Scientist: The target is the pyridoxamine 5'-phosphate oxidase N-terminal domain-containing protein from Mycobacterium sp. MS1601: MIPVDAVELLSGLNCGVLSTAGTGGRVQSSVVWVAHEAGIPVFSTIEGRLKTRNIRSNPNVSLLVHAVDNPYRYLEVRGRVDFSIDDDNALINSLAMRYLGQPVYTADATGAKRLKGVLHPEKVVWKAA

The starting antibody Fv, with its heavy (HC) and light (LC) chains each numbered sequentially, is: VH: DVQLQESGPSLVKPSQTLSLTCSVTGDSISSGIWSWIRKFPGNRLEYMGYVFYGGYTFYNPSLKSRISITRDTSKNQYYLDLNSVTTEDTATYYCANGSGDYWGQGTLVTVSA VL: DIVLTQSPATLSVTPGNSVSLSCRASQSVLFDLHWYQQKSHESPRLLIKYALFLMSGIPSRFRGRGRGTRFRLSINSVETEDFGMYFCQQSLARNSTFGGGTKLEIK

Modelled complex:
């Protein structure tokens, strides 16, 4: 389980680095906004992005979050991701409020389909520095 | 153990600047978020703002640029300046770390002629 | 600003009975809702972090529940040291806010 002190990294202004692997094992990393649901990491993506396609073919990922002001204080969570529809854009709007101070996220292209990625932890690395 | 301690005057006249110091031991203020919170008579709490690494700050918009939060990392202290105070600024002032695990004991500041 | 409404304002209870305190947010704060206890002449004490996480040293009779806009703090079998003020705080927005508090007092 993720310690409560490490959950703090998922609840602030730190960005996550999400690493995914495609069907050839080729690794891709991207920056994501992060949150948690009861200590389980979640992130937002859009259907059709490379990270989303990678996860659909290989759900194993690594999510790394470090404190923006202390790179030696970090959390890495390895595990598998499930997707669900972000109903009423509730997740992306809450993330926009946290990261941008905006109650509604308005930067998506027309027709974008927001997904909630739920990362089920299998291995947790916590550095409390 | 992390400890925070507020210090400063207990009485300030209207129109003056309220200045408080938070002294921190057991952790470095060069990283993390370091906050000021106040409690008014009648038990209402107000988050005033914070200082962050590099000296970046966030201020509660209700304080309308009257507030300044600064730090001195060599002394491991951070500071609150609240300009142009009125009797409505009478409160107990707390410093706290960003996670809310550690609070100072609080200092009552009365604004009175 | 995200407004947190706590109810009831005052809750009278006989020690040994259980209580539940409410905090409602004007918009979703996900799980970024925290509970504090404050006794007279003391600083606030963090009880529950991120809606559900009991802090070290806090008795297991305290329990947090909720998500989104509706949160509760329950105290099973209230003890005499539990009387005092209870506040919720949201940290979803940078402009963090507190609820107005619930006073837990002896009946």
């Amino acid at each position: 389980m993720i310690p409560v002190d490490a959950v703090e990294l998922l609840s602030g202004l730190n960005c996550g680095v999400l690493s995914t692997a495609g069907t050839g094992g080729r690794v891709q990393s991207s920056v994501v906004w992060v949150a948690h649901e009861a200590g389980i990491p979640v992130f937002s993506t859009i259907e059709g992005r490379l990270k989303t396609r990678n996860i659909r073919s290989n759900p194993n990922v690594s999510l790394l979050v470090h404190a923006v002001d202390n790179p030696y204080r970090y959390l890495e969570v390895r595990g598998r991701v499930d997707f669900s529809i972000d109903d009423d854009n509730a997740l992306i709007n809450s993330l926009a409020m946290r990261y941008l101070g905006q109650p509604v996220y308005t930067a998506d292209a027309t027709g974008a389909k927001r997904l909630k990625g739920v990362l089920h932890p299998e291995k947790v690395v916590w550095k409390a520095a | 153990d992390v400890q925070l301690q507020e210090s400063g005057p207990s009485l300030v006249k209207p129109s003056q600047t309220l200045s408080l110091t938070c002294s921190v031991t057991g952790d470095s203020i060069s990283s993390g978020i370091w906050s000021w919170i106040r409690k008014f008579p009648g038990n209402r709490l107000e988050y005033m703002g914070y200082v962050f690494y590099g000296g970046y700050t966030f201020y509660n918009p209700s304080l309308k640029s009257r507030i300044s939060i600064t730090r001195d990392t060599s002394k491991n202290q951070y500071y609150l300046d609240l300009n142009s105070v009125t009797t409505e600024d009478t409160a107990t002032y707390y410093c706290a770390n960003g996670s809310g695990d550690y609070w100072g004991q609080g200092t009552l500041v009365t604004v009175s002629a | 600003d995200i407004v947190l409404t706590q109810s009831p304002a005052t809750l009278s209870v006989t020690p040994g009975n259980s209580v539940s305190l409410s905090c409602r947010a004007s918009q979703s704060v996900l799980f970024d809702l925290h509970w504090y206890q404050q006794k007279s002449h003391e600083s606030p004490r963090l009880l529950i972090k991120y809606a559900l996480f009991l802090m070290s040293g806090i008795p297991s009779r305290f329990r947090g529940r909720g998500r989104g806009t509706r949160f509760r703090l329950s105290i099973n079998s209230v003890e005499t040291e539990d009387f005092g003020m209870y506040f919720c705080q949201q940290s979803l927005a940078r402009n963090s806010t507190f609820g107005g508090g619930t006073k837990l007092e002896i009946k």

Colleague: Every structure and outcome here is a computed prediction, with no binding measurements behind it.

Scientist: HC Y50, in CDR-H2, has no consistent contact with the target. How would you characterise the impact of HC Y50→I on the bound state?

Colleague: The bound state is predicted to be destabilised relative to the parent, the best design so far. The variant has no reliable placement on the target. Perhaps tyrosine supports the neighbouring loops, but the contacts give no explanation.

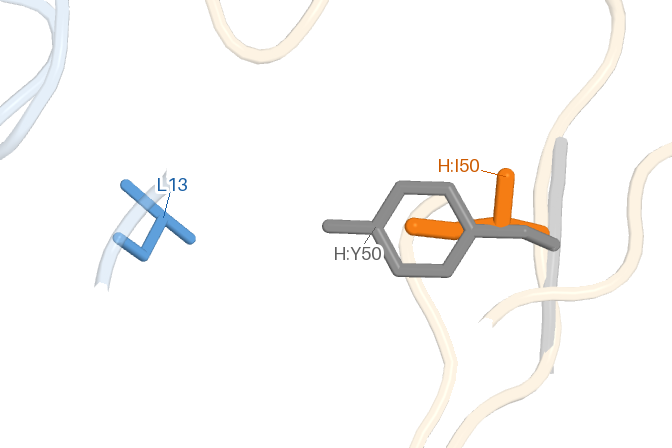
HC Y50→I is shown near target L13, with the old side chain gray, the new one orange and the target blue. These views use one predicted model apiece and draw its polar contacts as dashes; some don't hold up in repeat predictions, and the text doesn't count them.

Scientist: Is binding preserved if that same tyrosine becomes leucine, HC Y50→L?

Colleague: No, predicted binding is reduced, and the placement is again uncertain. Neither aliphatic side chain stands in for tyrosine, suggesting that its ring or hydroxyl matters.

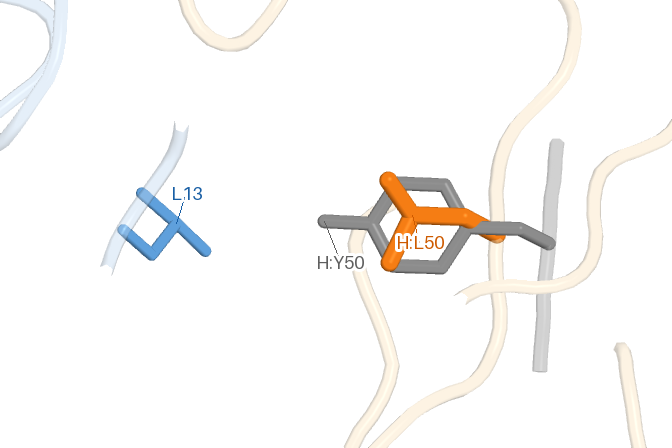
HC Y50→L is shown with target L13.

Scientist: LC A93, in CDR-L3, rests against target M97. How would LC A93→Q change engagement?

Colleague: It weakens the modelled engagement. No trustworthy arrangement emerges, but a long polar side chain may fit poorly where a methyl group meets methionine.

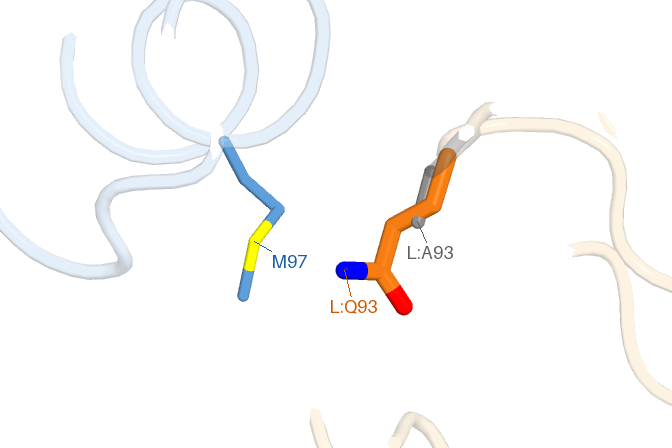
LC A93→Q is shown with target M97.

Scientist: HC S31, in CDR-H1, grazes target D69, while LC F53, in CDR-L2, lies against target V4 and A38. True or false: with HC S31→Y + LC F53→I, the Fv no longer binds as well as the parent.

Colleague: True, it is predicted to bind less well, and its contacts are unresolved. Removing the ring from a nonpolar patch could be costly, though the added tyrosine could also be responsible.

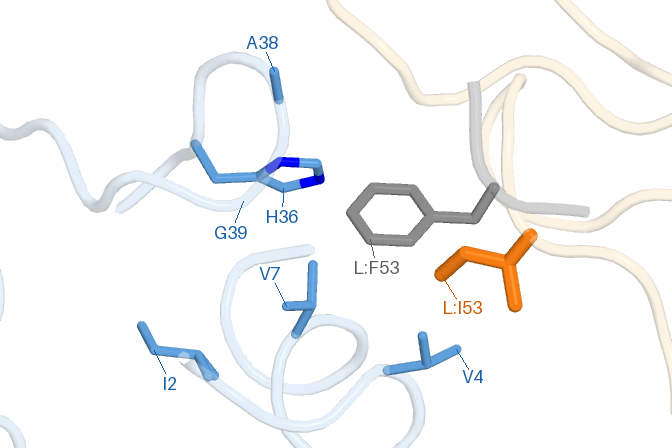
LC F53→I is shown with target residues including V4, V7 and A38.

Scientist: HC F52, in CDR-H2, leans on target loop residues V68 and D69. What does HC F52→L do to the bound state?

Colleague: The computed bound state is destabilised. The geometry is uncertain, but leucine probably covers that loop less fully than a broad, flat ring does.

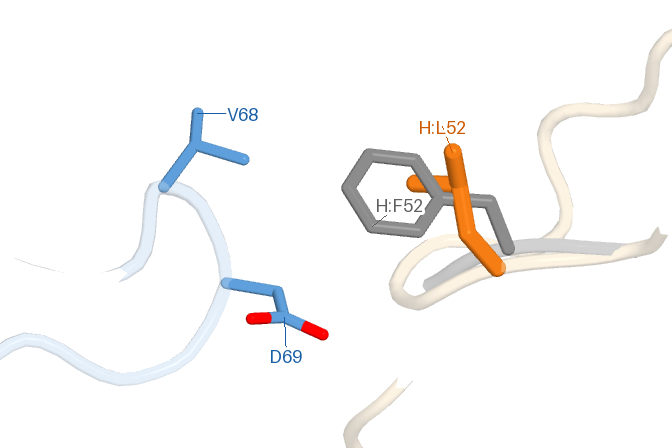
HC F52→L is overlaid on the parent's pose beside target V68 and D69.

Scientist: HC Y53 also covers target V68 and D69, and LC S91, in CDR-L3, brushes target S11. Is binding preserved with HC Y53→N + LC S91→R?

Colleague: No, it is expected to fall. The variant has no dependable pose. Lost aromatic packing and crowding by arginine are both plausible, and this pair cannot separate them.

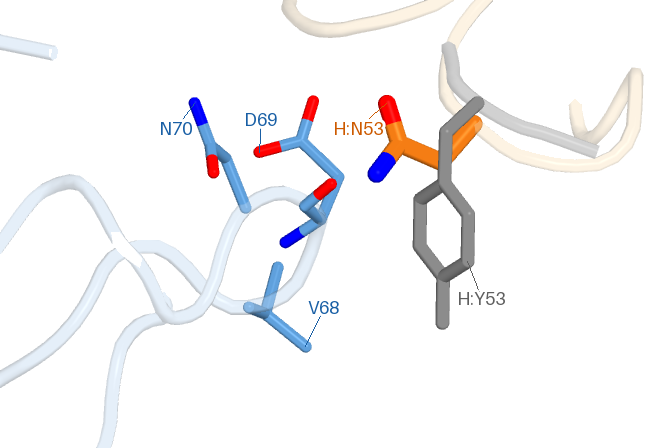
HC Y53→N is overlaid on the parent's pose beside target V68, D69 and N70.

Scientist: LC L92, in CDR-L3, sits against M97 and R98 on a target helix. How would LC L92→Q alter engagement?

Colleague: It weakens predicted engagement and leaves the placement unclear. A polar amide is probably a poorer partner for methionine and the hydrocarbon stretch of arginine.

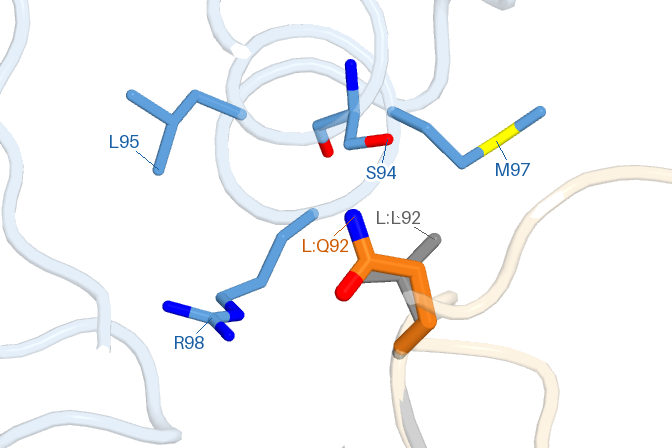
LC L92→Q is overlaid on the parent's pose beside target S94, L95, M97 and R98.

Scientist: HC G32, in CDR-H1, hydrogen-bonds through its backbone to target D69. True or false: changing it along with that leucine, HC G32→D + LC L92→F, leaves binding below the parent's.

Colleague: True, modelled binding is poorer, with no credible pose to inspect. Aspartate might repel target D69, or phenylalanine might be too bulky against the helix. Neither replacement can be singled out.

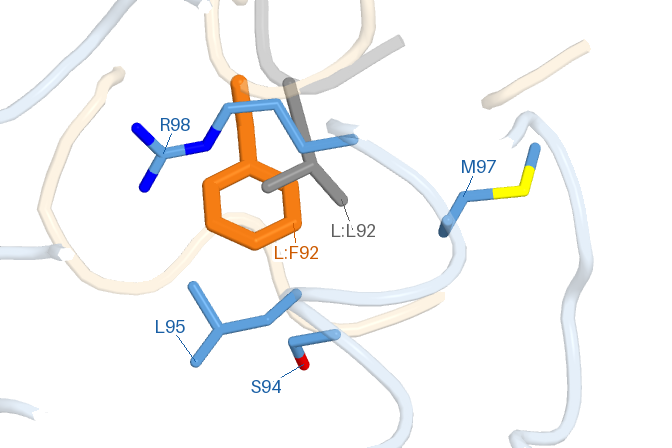
LC L92→F is shown with target S94, L95, M97 and R98.

Scientist: LC Q27, in CDR-L1, only skims target M97 and P103. How does LC Q27→I affect the bound state?

Colleague: The bound state is predicted to be greatly stabilised, and this variant becomes the parent. Isoleucine settles against target M97, so a likely reason is that nonpolar packing replaces a glancing contact.

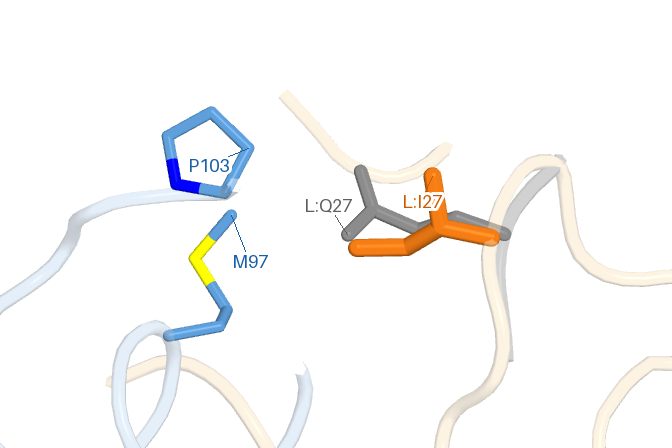
LC Q27→I is shown with target M97 and P103.

Scientist: In CDR-L2, LC L52 contacts target A38, and LC F53 spans target V4 and A38. Does binding hold up with LC L52→I + LC F53→L?

Colleague: No, computed binding is reduced. LC I52 still meets target A38, but LC L53 keeps only target V4. The lost reach may explain the decline, which comes despite a new hydrogen bond from LC D32 to target S11. Both variants lacking the LC F53 ring fare worse, though neither changes it alone.

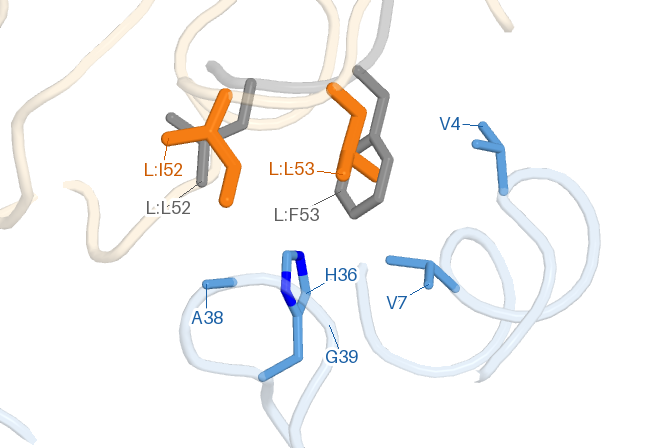
LC L52→I + LC F53→L is shown with target residues including V4, H36 and A38.

Scientist: LC F31, in CDR-L1, lies across target H36, E37 and A38. How would LC F31→T change engagement?

Colleague: It strengthens predicted engagement and is carried forward. Threonine stays against target E37 and A38 and hydrogen-bonds to the backbone of target H36 and A38. Next door, LC D32 gains a hydrogen bond to target H36. The end of this target strand offers polar backbone groups, which seem better served by a small hydroxyl-bearing residue than by a phenyl ring.

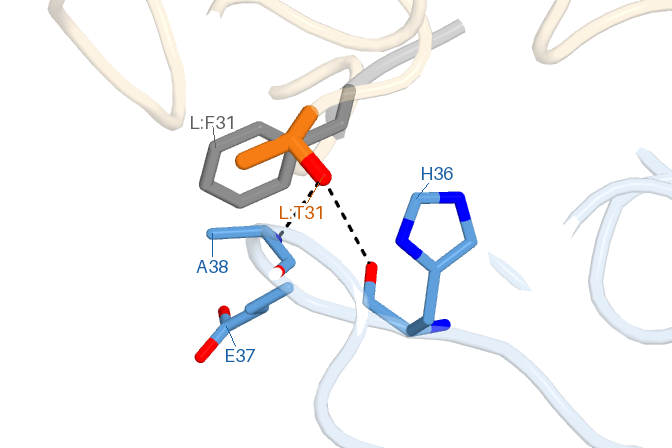
LC F31→T is shown with target H36, E37 and A38.

Scientist: Besides that bond to target H36, LC D32 has a salt bridge with target R98. HC Y56, in CDR-H2, makes no lasting target contact. True or false: HC Y56→I + LC D32→E binds less well than the parent.

Colleague: False; it is predicted to bind better, and both replacements join the parent. LC E32 keeps both partners and also lies against target S11, hydrogen-bonding to it. HC I56 still has no regular contact. Meanwhile, target E8 loses a salt bridge with LC K49 and packing with LC Y50. Glutamate's extra reach plausibly outweighs those losses, but the HC replacement may contribute indirectly.

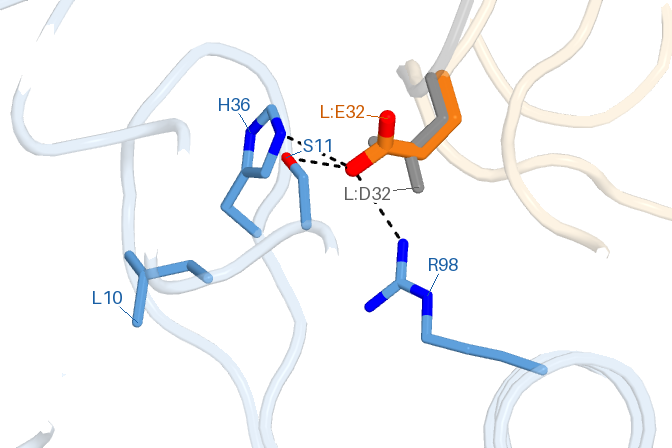
LC D32→E is shown with target L10, S11, H36 and R98.

Scientist: HC G55, in CDR-H2, has no persistent target contact, and LC I27 rests on target M97. What is the impact of HC G55→F + LC I27→Q on the bound state?

Colleague: The modelled bound state is destabilised. Glutamine goes back to skimming target M97 and P103, and HC F55 finds no steady partner. The cost could come from lost isoleucine packing, from replacing a flexible loop glycine, or from both.

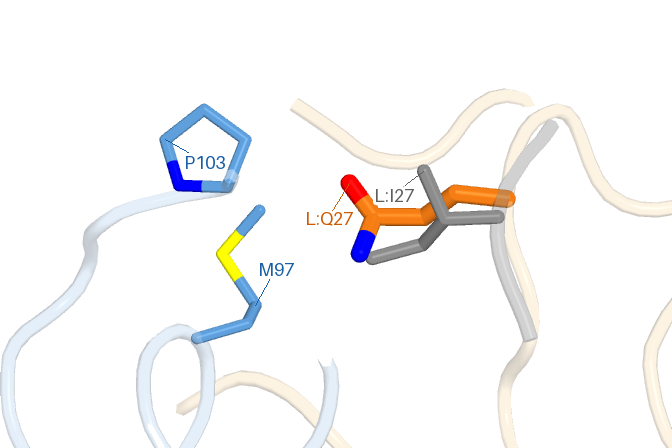
LC I27→Q is shown with target M97 and P103.

Scientist: LC E32 hydrogen-bonds to target S11 and H36 and pairs with target R98. Is binding preserved in the LC E32→H variant?

Colleague: No, predicted binding is sharply reduced, and the Fv cannot be placed with confidence. Histidine lacks the negative charge that aspartate and glutamate both offer to target R98, and its ring probably fits the hydrogen-bond network poorly.

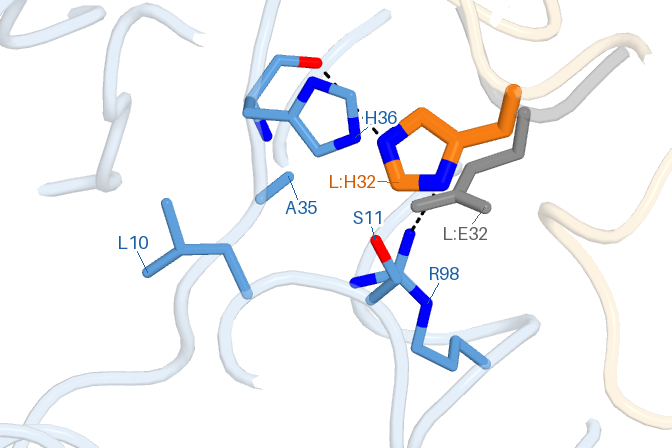
LC E32→H is shown with target residues including S11, H36 and R98.

Scientist: HC I33, in CDR-H1, lacks a stable target contact, while LC I27 still meets target M97. How would HC I33→Y + LC I27→Q change engagement?

Colleague: It leaves predicted engagement about the same, so the parent stays. HC Y33 brushes target L13, and LC Q27 makes faint contact with target N93, S94, M97 and P103. Tyrosine may offset the loss of LC I27, but such light contacts do not establish that.

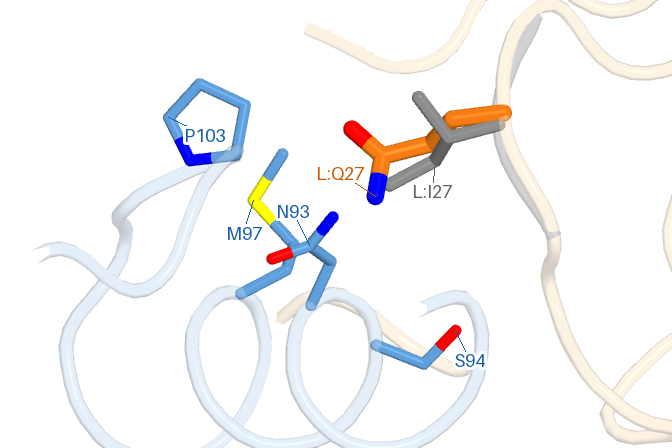
LC I27→Q is shown with target N93, S94, M97 and P103.

Scientist: Which design is best overall?

Colleague: The one carrying HC Y56→I + LC Q27→I + LC F31→T + LC D32→E. It is predicted to bind far better than the start, with a confidently modelled interface: VH: DVQLQESGPSLVKPSQTLSLTCSVTGDSISSGIWSWIRKFPGNRLEYMGYVFYGGITFYNPSLKSRISITRDTSKNQYYLDLNSVTTEDTATYYCANGSGDYWGQGTLVTVSA VL: DIVLTQSPATLSVTPGNSVSLSCRASISVLTELHWYQQKSHESPRLLIKYALFLMSGIPSRFRGRGRGTRFRLSINSVETEDFGMYFCQQSLARNSTFGGGTKLEIK

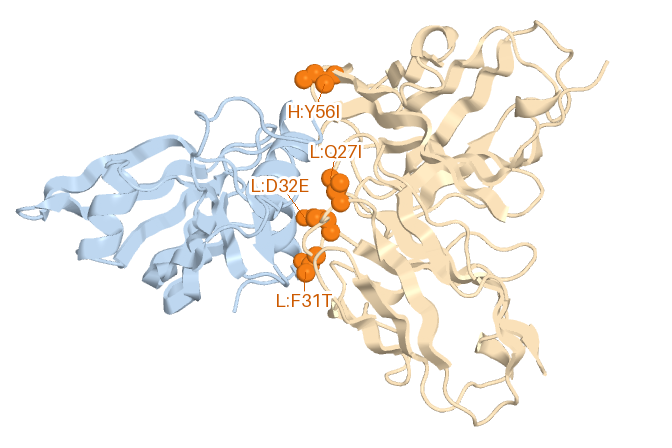
The final complex shows the target in pale blue and the binder in pale orange, with side chains that differ from the start as orange spheres.

Scientist: What does this target want from a binder?

Colleague: The predictions favour an acidic residue at LC 32, with glutamate linking target S11, H36 and R98, and a small hydrogen-bonding threonine at LC 31 beside the backbone of target A38. Around target M97, they favour nonpolar side chains: isoleucine at LC 27, leucine at LC 92 and alanine at LC 93. They also favour a ring at HC 52 over target V68 and D69. The case for rings at HC 53, on that same loop, and LC 53, over target V4 and A38, rests on paired replacements.

They argue against histidine at LC 32, glutamine at LC 92 or 93, and leucine at HC 52. They also disfavour trading HC Y50 for leucine or isoleucine, even though that tyrosine makes no steady contact with the target.